# Varying an antibody's binding loops against YhbY

The target was YhbY, a bacterial RNA-binding protein involved in ribosome assembly.

Target sequence: MALTPRQARYLSSLAHALDPVVRVGQNGVTDAVVDKTDKELENHELIKVKIDADRDGVKAAAETLTSGTHGDLVKIIGKIAILYRRRSKKPTIRLPAAD

The binder was an antibody Fv, beginning from these chains: VH: QVQLQESGPGLVKPSETLSLTCTVSGGSTSSDNLALGWIRQPPGKGLEWIGSIYLREFTYYNPSLKSRVTISVDTSKNQFSLKMNSMTAADTAVYYCARQVLDDEDDEYLKDNKDRFYWGQGTLVTVSS VL: QSALTQPPSVSGAPGQRVAISCTGSSALIGPNTYVHWYQQLPRTAPKLLIYGNDRRLSGVPDRFSGSQSGTSASLVITGLQPEDEADYFCQSFPVSEPRSVFGTGTKVTVL

Folding the sequences together gives this model.
């Protein structure tokens, strides 16, 4: 996969106090939610998504979002998924070297 | 329970190098989820960030100070240090060390978050001939 | 740097509400940043009150609250007490460039 454990830990440390910018409600991961997530990843590269679901539902939604946006899952904390996608144009976050 | 204590000279002559050490007790400097930092405050003035080391290996400095500052960690002594070259009277300040835990391992991070953020009490460094 | 602006002073009587603004560019305060707030009592080290815009540190009274909207963050003190007389600083952490910027500081006076 694209992120090593070291890189994921670094990204998680940057994100720890951020607020979510995307919410997945009772309708689940819709096309509109994927489009929103795609735009937020392009704007910020590193985002939090709040997912109103049980543990299995949070994991499934996070997988759907990363697949639909071609992003990476950094970490899940309760009902929060941390997602990352490097911008091709003007990337802002510099990842550490792979382990 | 975590405590940070700055140590080093209180008086430095102009053009000399300042060396300060922060000793951490009740917590570790070796964890890979920490930010360890230095901040200063000239007497009667505001706070200025000097630099921080993230995860024991990723070091960032205030651009205005970068050319003369080095931060390092000695995990065997549970200490981290500041070295600042070419001191001038404008560098007279109280110098603080700080330690922050950067990740949260559960959803209720607020209920025990006081142990995640500590500053030392500060040490006055005067630059005078 | 002086990129984060706070009012130099605010005042209120005991029991009143005061608000302290912290404003900067969108690179310093915005969706991909977070703000911490510190209290500094006279001749003491700064003490963290609020982190991550609105999260109160354990032991901090609930009359202190933080918020962030647009390019501005705010610390609000309700039910102002004499012991709240201190200097208050915001600190920005932009996630994309991990460096720290402090605000200019605000002196709170209790009348």
């Amino acid at each position: 996969m694209a992120l090593t454990p070291r890189q994921a830990r670094y990204l998680s440390s940057l994100a720890h106090a951020l607020d979510p910018v995307v919410r997945v409600g009772q309708n689940g991961v819709t096309d509109a939610v994927v489009d929103k997530t795609d735009k937020e990843l392009e704007n910020h590269e590193l985002i939090k998504v709040k997912i109103d679901a049980d543990r299995d539902g949070v994991k499934a939604a996070a997988e759907t979002l990363t697949s639909g946006t071609h992003g990476d899952l950094v970490k899940i904390i309760g009902k929060i998924a941390i997602l990352y996608r490097r911008r091709s144009k003007k990337p802002t976050i510099r990842l550490p070297a792979a382990d | 329970q975590v405590q940070l204590q700055e140590s080093g000279p209180g008086l430095v002559k102009p053009s000399e190098t300042l060396s300060l050490t922060c000793t951490v007790s009740g917590g570790s400097t070796s964890s890979d989820n920490l930010a360890l930092g230095w901040i200063r405050q000239p007497p009667g003035k505001g706070l200025e960030w000097i630099g921080s080391i993230y995860l024991r290996e990723f070091t960032y400095y205030n651009p205005s100070l970068k050319s003369r500052v080095t931060i390092s960690v000695d995990t065997s002594k549970n200490q981290f240090s500041l070295k600042m070259n070419s001191m001038t009277a404008a560098d007279t300040a109280v110098y603080y060390c700080a330690r922050q835990v950067l990740d949260d391992e559960d959803d209720e991070y607020l209920k025990d978050n006081k142990d995640r953020f500590y500053w030392g009490q500060g040490t006055l460094v005067t630059v005078s001939s | 740097q002086s990129a984060l602006t706070q009012p130099p002073s605010v005042s209120g009587a005991p029991g009143q509400r005061v608000a302290i603004s912290c404003t900067g560019s969108s690179a310093l305060i915005g969706p991909n940043t977070y703000v911490h707030w510190y209290q500094q009592l006279p001749r003491t080290a700064p003490k963290l009150l609020i982190y991550g815009n609105d999260r109160r540190l354990s032991g901090v009274p609930d009359r202190f609250s933080g918020s962030q909207s647009g390019t501005s963050a705010s610390l609000v003190i309700t039910g102002l007490q004499p012991e709240d007389e201190a200097d208050y600083f915001c600190q920005s952490f932009p996630v994309s460039e991990p460096r720290s910027v402090f605000g200019t500081g605000t002196k709170v006076t209790v009348l």

The site included a helical stretch from Arg6 to Ala17, the following loop with Leu18, Asp19 and Val21, and nearby His44. Strands bearing Lys48 and Lys50 and a loop bearing Thr92 and Ile93 also contributed.

Binder residues carry H: or L: for the heavy or light chain, and target residues have no prefix. Numbering is sequential along each chain rather than following an antibody scheme. All structures and binding effects here were model predictions, and experiments might show something different.

## 1. L:Val95→Thr

If tested, L:Val95→Thr would be expected to fall behind the starting design. In CDR-L3, valine had nestled against Leu14, Leu18 and Ile93, whereas threonine only grazed Ile93. Other light-chain contacts with Ala17 and Leu18 were also lost. Threonine has nearly valine's shape but replaces a methyl with a hydroxyl, which probably suited this hydrophobic patch poorly.

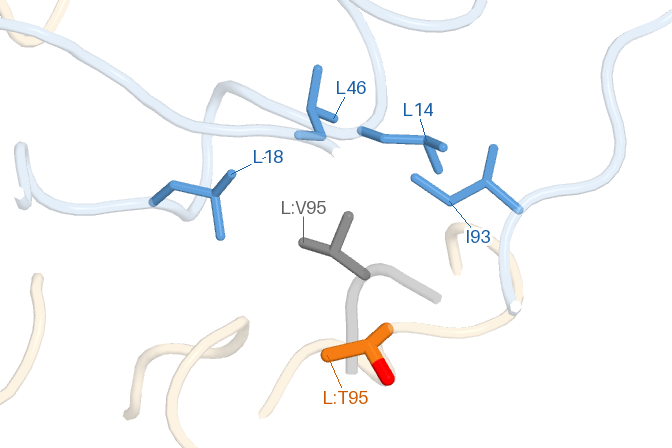
L:Val95→Thr beside Leu14, Leu18, Leu46 and Ile93, with the old side chain gray, the new one orange and target residues blue. These views use one predicted model apiece and draw its polar contacts as dashes; some don't hold up in repeat predictions, and the text doesn't count them.

## 2. L:Asp54→Asn

As a result of L:Asp54→Asn, predicted affinity was neither gained nor lost. This CDR-L2 aspartate had sat near Asp19, another negative charge. Neutral asparagine removed that pairing but formed no lasting contact of its own, suggesting that the repulsion had cost little. The starting design was kept.

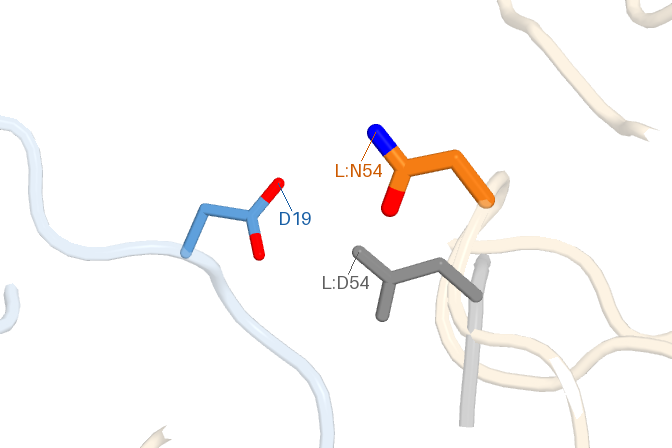
L:Asp54→Asn shown with Asp19.

## 3. L:Pro98→Lys

For L:Pro98→Lys, predicted binding was much lower. The CDR-L3 proline had rested against Leu14. With lysine, the complex could not be modelled reliably, so the new contacts were unknown. Replacing a rigid, nonpolar ring with a flexible, charged chain may have disturbed both the loop's shape and its fit.

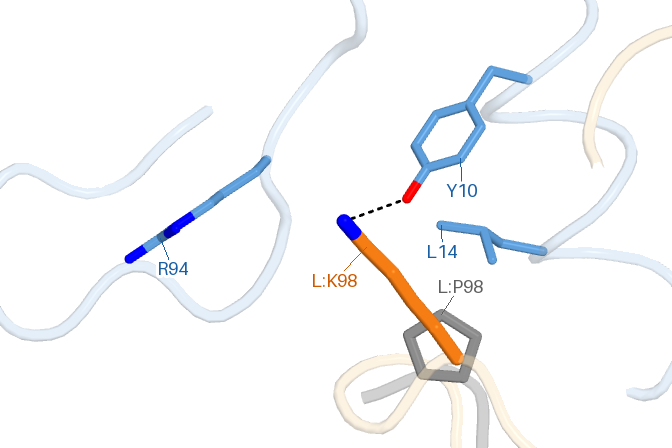
L:Pro98→Lys with Tyr10, Leu14 and Arg94.

## 4. L:Tyr34→Arg

In a test, L:Tyr34→Arg would be expected to finish far ahead of the starting design. The CDR-L1 tyrosine had lain against His16, Ala17 and Leu18. Arginine packed along Ala17, Leu18 and Asp19, formed a salt bridge with Asp19, and hydrogen-bonded to the backbone of His16 and Leu18. Its own backbone also bonded to that of Ala17.

The surrounding interface shifted too. H:Tyr54 met His16, while L:Asn32 reached Val21 and made a backbone hydrogen bond with Asp19. The hydrogen bonds from H:Gln100 to His16 and from L:Arg55 to Ala17 disappeared.

Backbone carbonyls at the end of a helix, with an acidic residue close by, are natural partners for arginine. That match probably outweighed the lost bonds and the nearby positive charge of Lys48. This became the best design so far, and the change was carried forward.

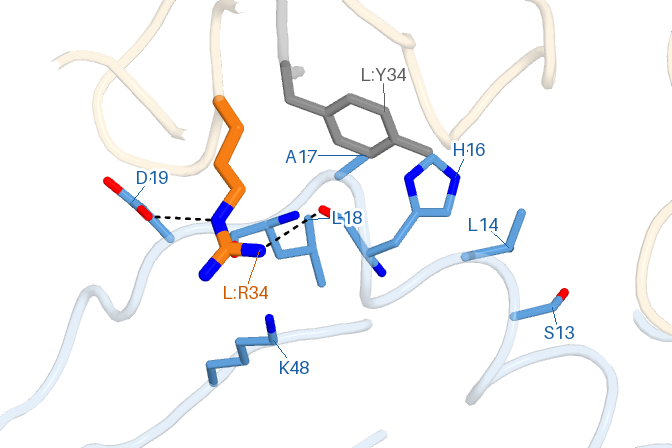
L:Tyr34→Arg among His16, Ala17, Leu18, Asp19 and Lys48.

## 5. L:Phe93→Ile

L:Phe93→Ile resulted in a predicted loss of affinity relative to the best design so far. In CDR-L3, phenylalanine had covered His16 and Ala17, but isoleucine reached only Ala17. H:Tyr54 also left His16, and L:Pro98 left Leu14. New contacts elsewhere, including a restored hydrogen bond from H:Gln100 to His16, apparently did not make up for the missing ring.

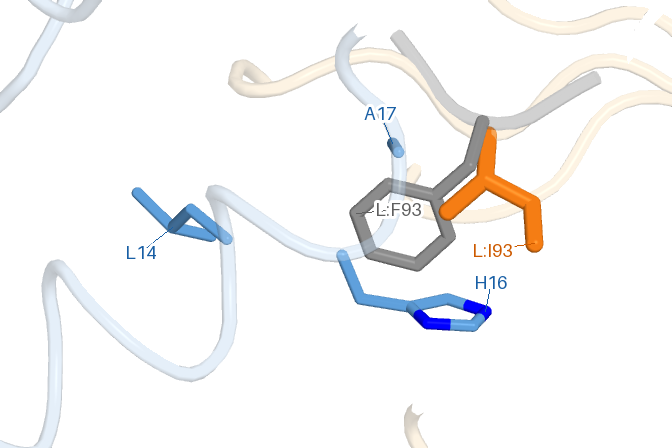
L:Phe93→Ile near Leu14, His16 and Ala17.

## 6. L:Gly52→Val

With L:Gly52→Val, modelled binding was far weaker. Either residue at this CDR-L2 position merely brushed Asp19, but with valine present, L:Arg34 lost its hydrogen bonds to the backbone of Ala17 and Leu18. Glycine may have provided the room or backbone flexibility that let the arginine settle into place.

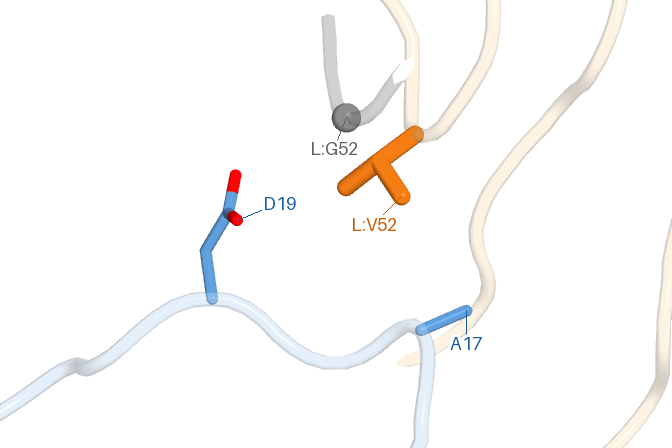
L:Gly52→Val with Ala17 and Asp19.

## 7. H:Phe58→Tyr

If H:Phe58→Tyr were tested, the prediction was that it would trail the best design so far. The CDR-H2 phenylalanine had packed against Arg6, Arg9 and Tyr10. Tyrosine stayed against Arg9 and Tyr10 but exchanged the Arg6 packing for a hydrogen bond to that residue's backbone. H:Leu55 gained contacts, while L:Asn32 lost Val21.

The contacts did not clearly explain the result. One possibility was that the new bond failed to repay the cost of stripping water from the hydroxyl.

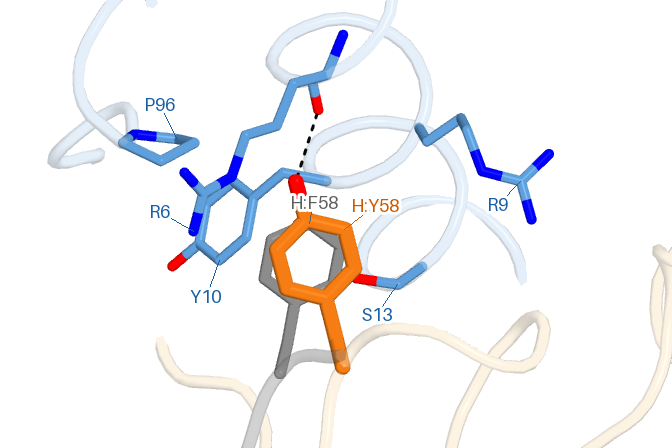
H:Phe58→Tyr alongside Arg6, Arg9 and Tyr10.

## 8. L:Asn32→Phe

As a result of L:Asn32→Phe, computed affinity dropped sharply. Like asparagine, phenylalanine at this CDR-L1 position touched Val21 and His44 and made a backbone hydrogen bond with Asp19. The only loss was elsewhere, between L:Ser96 and Thr92. Such similar contacts left the large drop unexplained, although the ring may have been too bulky or too nonpolar for this spot.

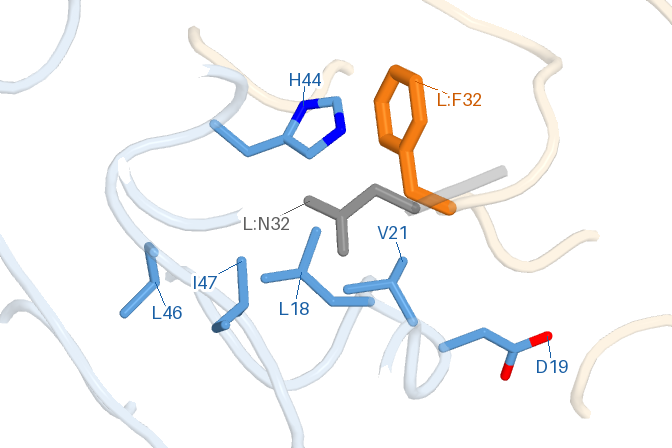
L:Asn32→Phe with Asp19, Val21, His44 and Leu46.

## 9. H:Leu102→Gly

For H:Leu102→Gly, predicted binding was lower. The CDR-H3 leucine had leaned on His16, which glycine scarcely reached. H:Gln100 moved against His16 and CDR-H2 found new contacts, but other interactions were lost, including those of L:Phe93 with His16 and H:Tyr60 with Tyr10. The leucine probably helped both to cover the histidine and to steady the overall fit.

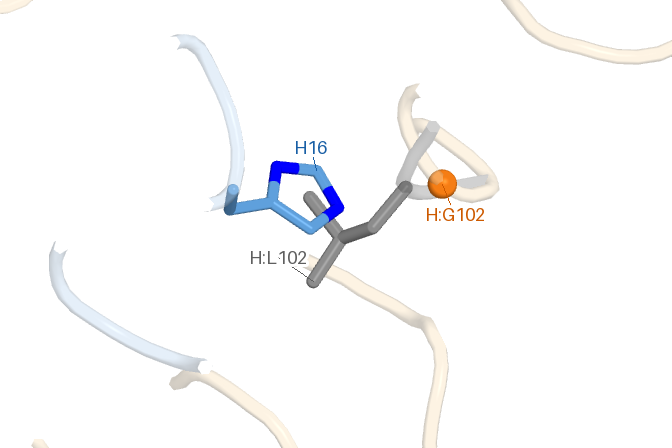
H:Leu102→Gly beside His16, with the old binder superimposed on the new pose.

## 10. L:Ser96→Gly

Put to a test, L:Ser96→Gly would be expected to land behind the best design so far. This CDR-L3 serine had sat against Thr92, whereas glycine made only glancing contact with Thr92 and Ile93. Even a small side chain appeared useful here, and glycine may also have loosened the loop.

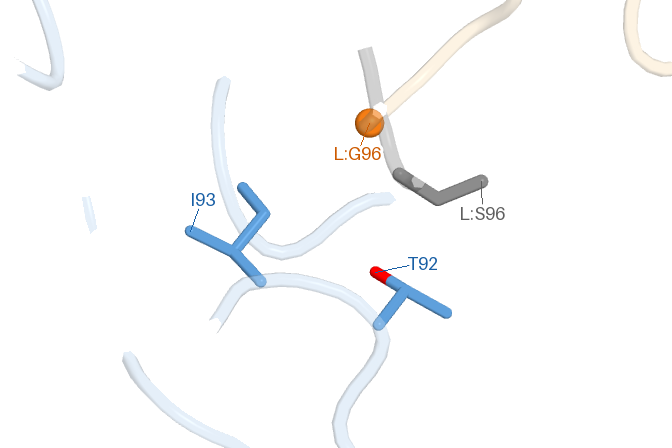
L:Ser96→Gly next to Thr92 and Ile93.

## 11. L:Ser100→Ala

As a result of L:Ser100→Ala, predicted affinity rose. Neither residue at this CDR-L3 position was in steady contact with the target, so direct contacts could not explain the gain. Removing the hydroxyl may have improved packing within the antibody or favored a useful loop shape. The alanine was kept alongside L:Arg34, giving a new best design so far.

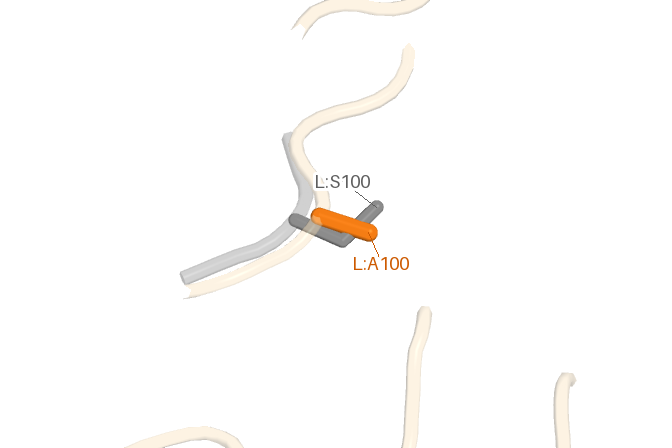
L:Ser100→Ala, with no target residue near enough to be drawn.

## 12. L:Asn32→Gly

With L:Asn32→Gly, computed binding was weaker than for the updated design. There, asparagine had packed against Val21 and His44 and also hydrogen-bonded to the Leu46 backbone. Glycine retained only the backbone bond to Asp19. Elsewhere, L:Val95 lost Leu14 while L:Ser96 gained Ile93. Together with the phenylalanine result, this suggested that the position suited a modest, polar side chain.

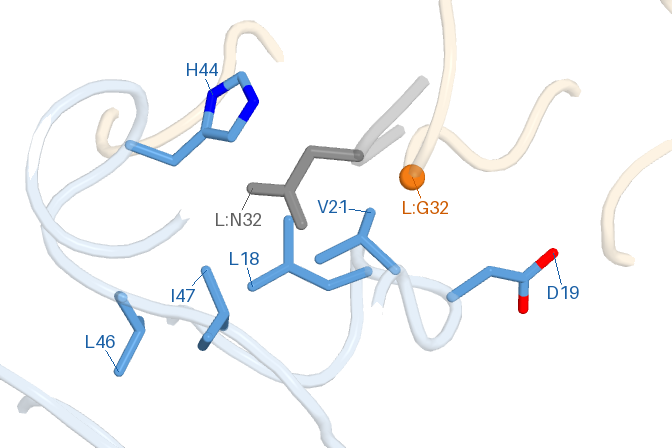
L:Asn32→Gly with Asp19, Val21, His44 and Leu46.

## 13. H:Leu55→Tyr

If tested, H:Leu55→Tyr would be expected to fall far behind the best design so far. The CDR-H2 leucine had fitted against Arg9 and Ser13, and tyrosine added Ser12. Neighboring residues also picked up contacts, but H:Tyr60 lost Tyr10, L:Asn32 lost His44, and L:Arg34 lost its hydrogen bond to the His16 backbone. The larger ring may have shifted the antibody on the helix, weakening interactions across both chains.

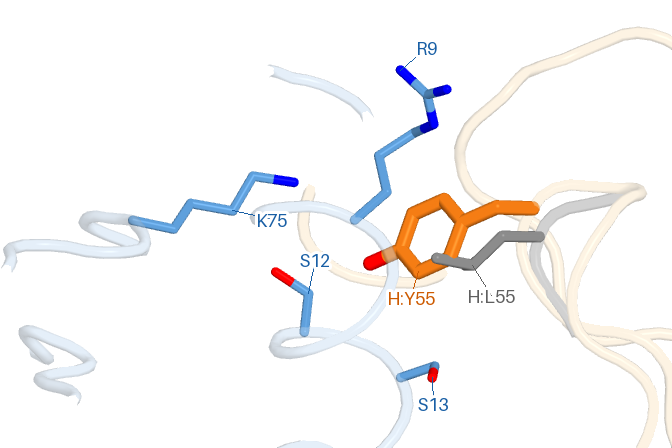
H:Leu55→Tyr near Arg9, Ser12 and Ser13.

## 14. H:Tyr54→Asn

H:Tyr54→Asn brought a loss of predicted affinity. This CDR-H2 tyrosine had packed against His16, while the shorter asparagine made no persistent contact with the target. No other contacts changed, so losing the aromatic surface against the histidine was the simplest explanation.

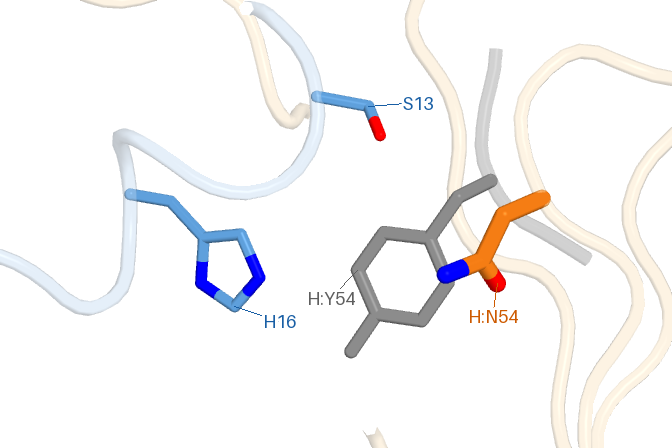
H:Tyr54→Asn with Ser13 and His16.

## 15. L:Phe93→Leu

For L:Phe93→Leu, modelled binding was much lower. Like isoleucine earlier, leucine kept Ala17 but lost phenylalanine's contact with His16. The salt bridges from H:Asp104 to Lys48 and from L:Arg55 to Asp19 also disappeared, perhaps adding to the drop. Both replacements were hydrophobic, which suggested that the flat ring's shape and reach mattered here.

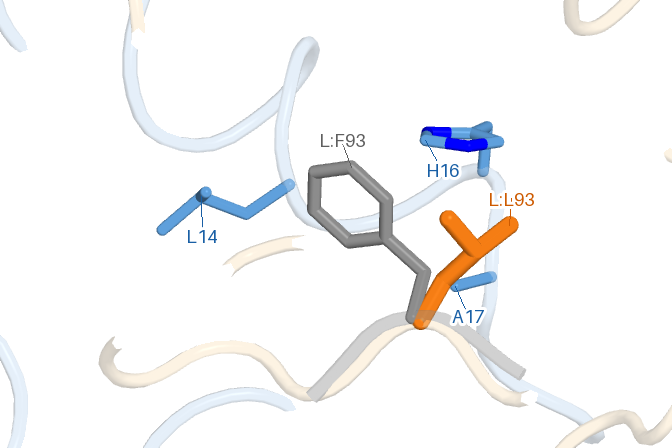
L:Phe93→Leu near Leu14, His16 and Ala17.

## The final design and what YhbY wants

The best design overall was L:Tyr34→Arg/L:Ser100→Ala. It was predicted to bind far better than the start, with a confidently modelled interface.

Final sequences: VH: QVQLQESGPGLVKPSETLSLTCTVSGGSTSSDNLALGWIRQPPGKGLEWIGSIYLREFTYYNPSLKSRVTISVDTSKNQFSLKMNSMTAADTAVYYCARQVLDDEDDEYLKDNKDRFYWGQGTLVTVSS VL: QSALTQPPSVSGAPGQRVAISCTGSSALIGPNTRVHWYQQLPRTAPKLLIYGNDRRLSGVPDRFSGSQSGTSASLVITGLQPEDEADYFCQSFPVSEPRAVFGTGTKVTVL

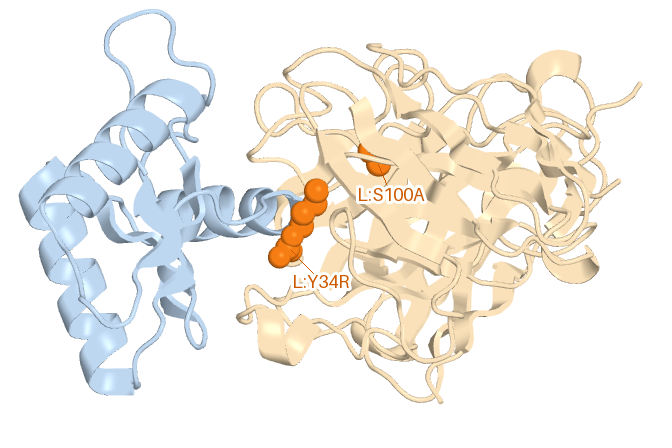
The whole final complex, with the target pale blue, the binder pale orange and the side chains that differ from the start shown as orange spheres.

Above all, the predictions favored arginine at L:34, bonding to the backbone from His16 to Leu18 and pairing with Asp19. L:Arg55 and L:Asn53 also engaged Asp19, while L:Asn32 provided a compact polar side chain beside Val21, His44 and Leu46. Around His16, the predictions favored aromatic rings at H:54 and L:93, supported by leucine at H:102.

The hydrophobic patch around Leu14 and Leu18 was best served by L:Val95 and L:Pro98, with L:Ser96 against Thr92. Along the helix from Arg6 to Ser13, H:Leu55 and H:Phe58 were preferred to tyrosine. Acidic residues met the target's basic ones, with H:Glu57 at Arg6 and Arg9, H:Asp104 at Lys48 and H:Asp107 at Lys50, although these positions were never varied. Away from direct contact, glycine was favored at L:52 and alanine at L:100.

The predictions argued against polar or charged replacements on the hydrophobic patch, removing the rings around His16, trimming contact residues to glycine, and adding bulk at L:32, L:52 or H:55. An extra local contact or hydrogen bond was not enough by itself to improve predicted binding.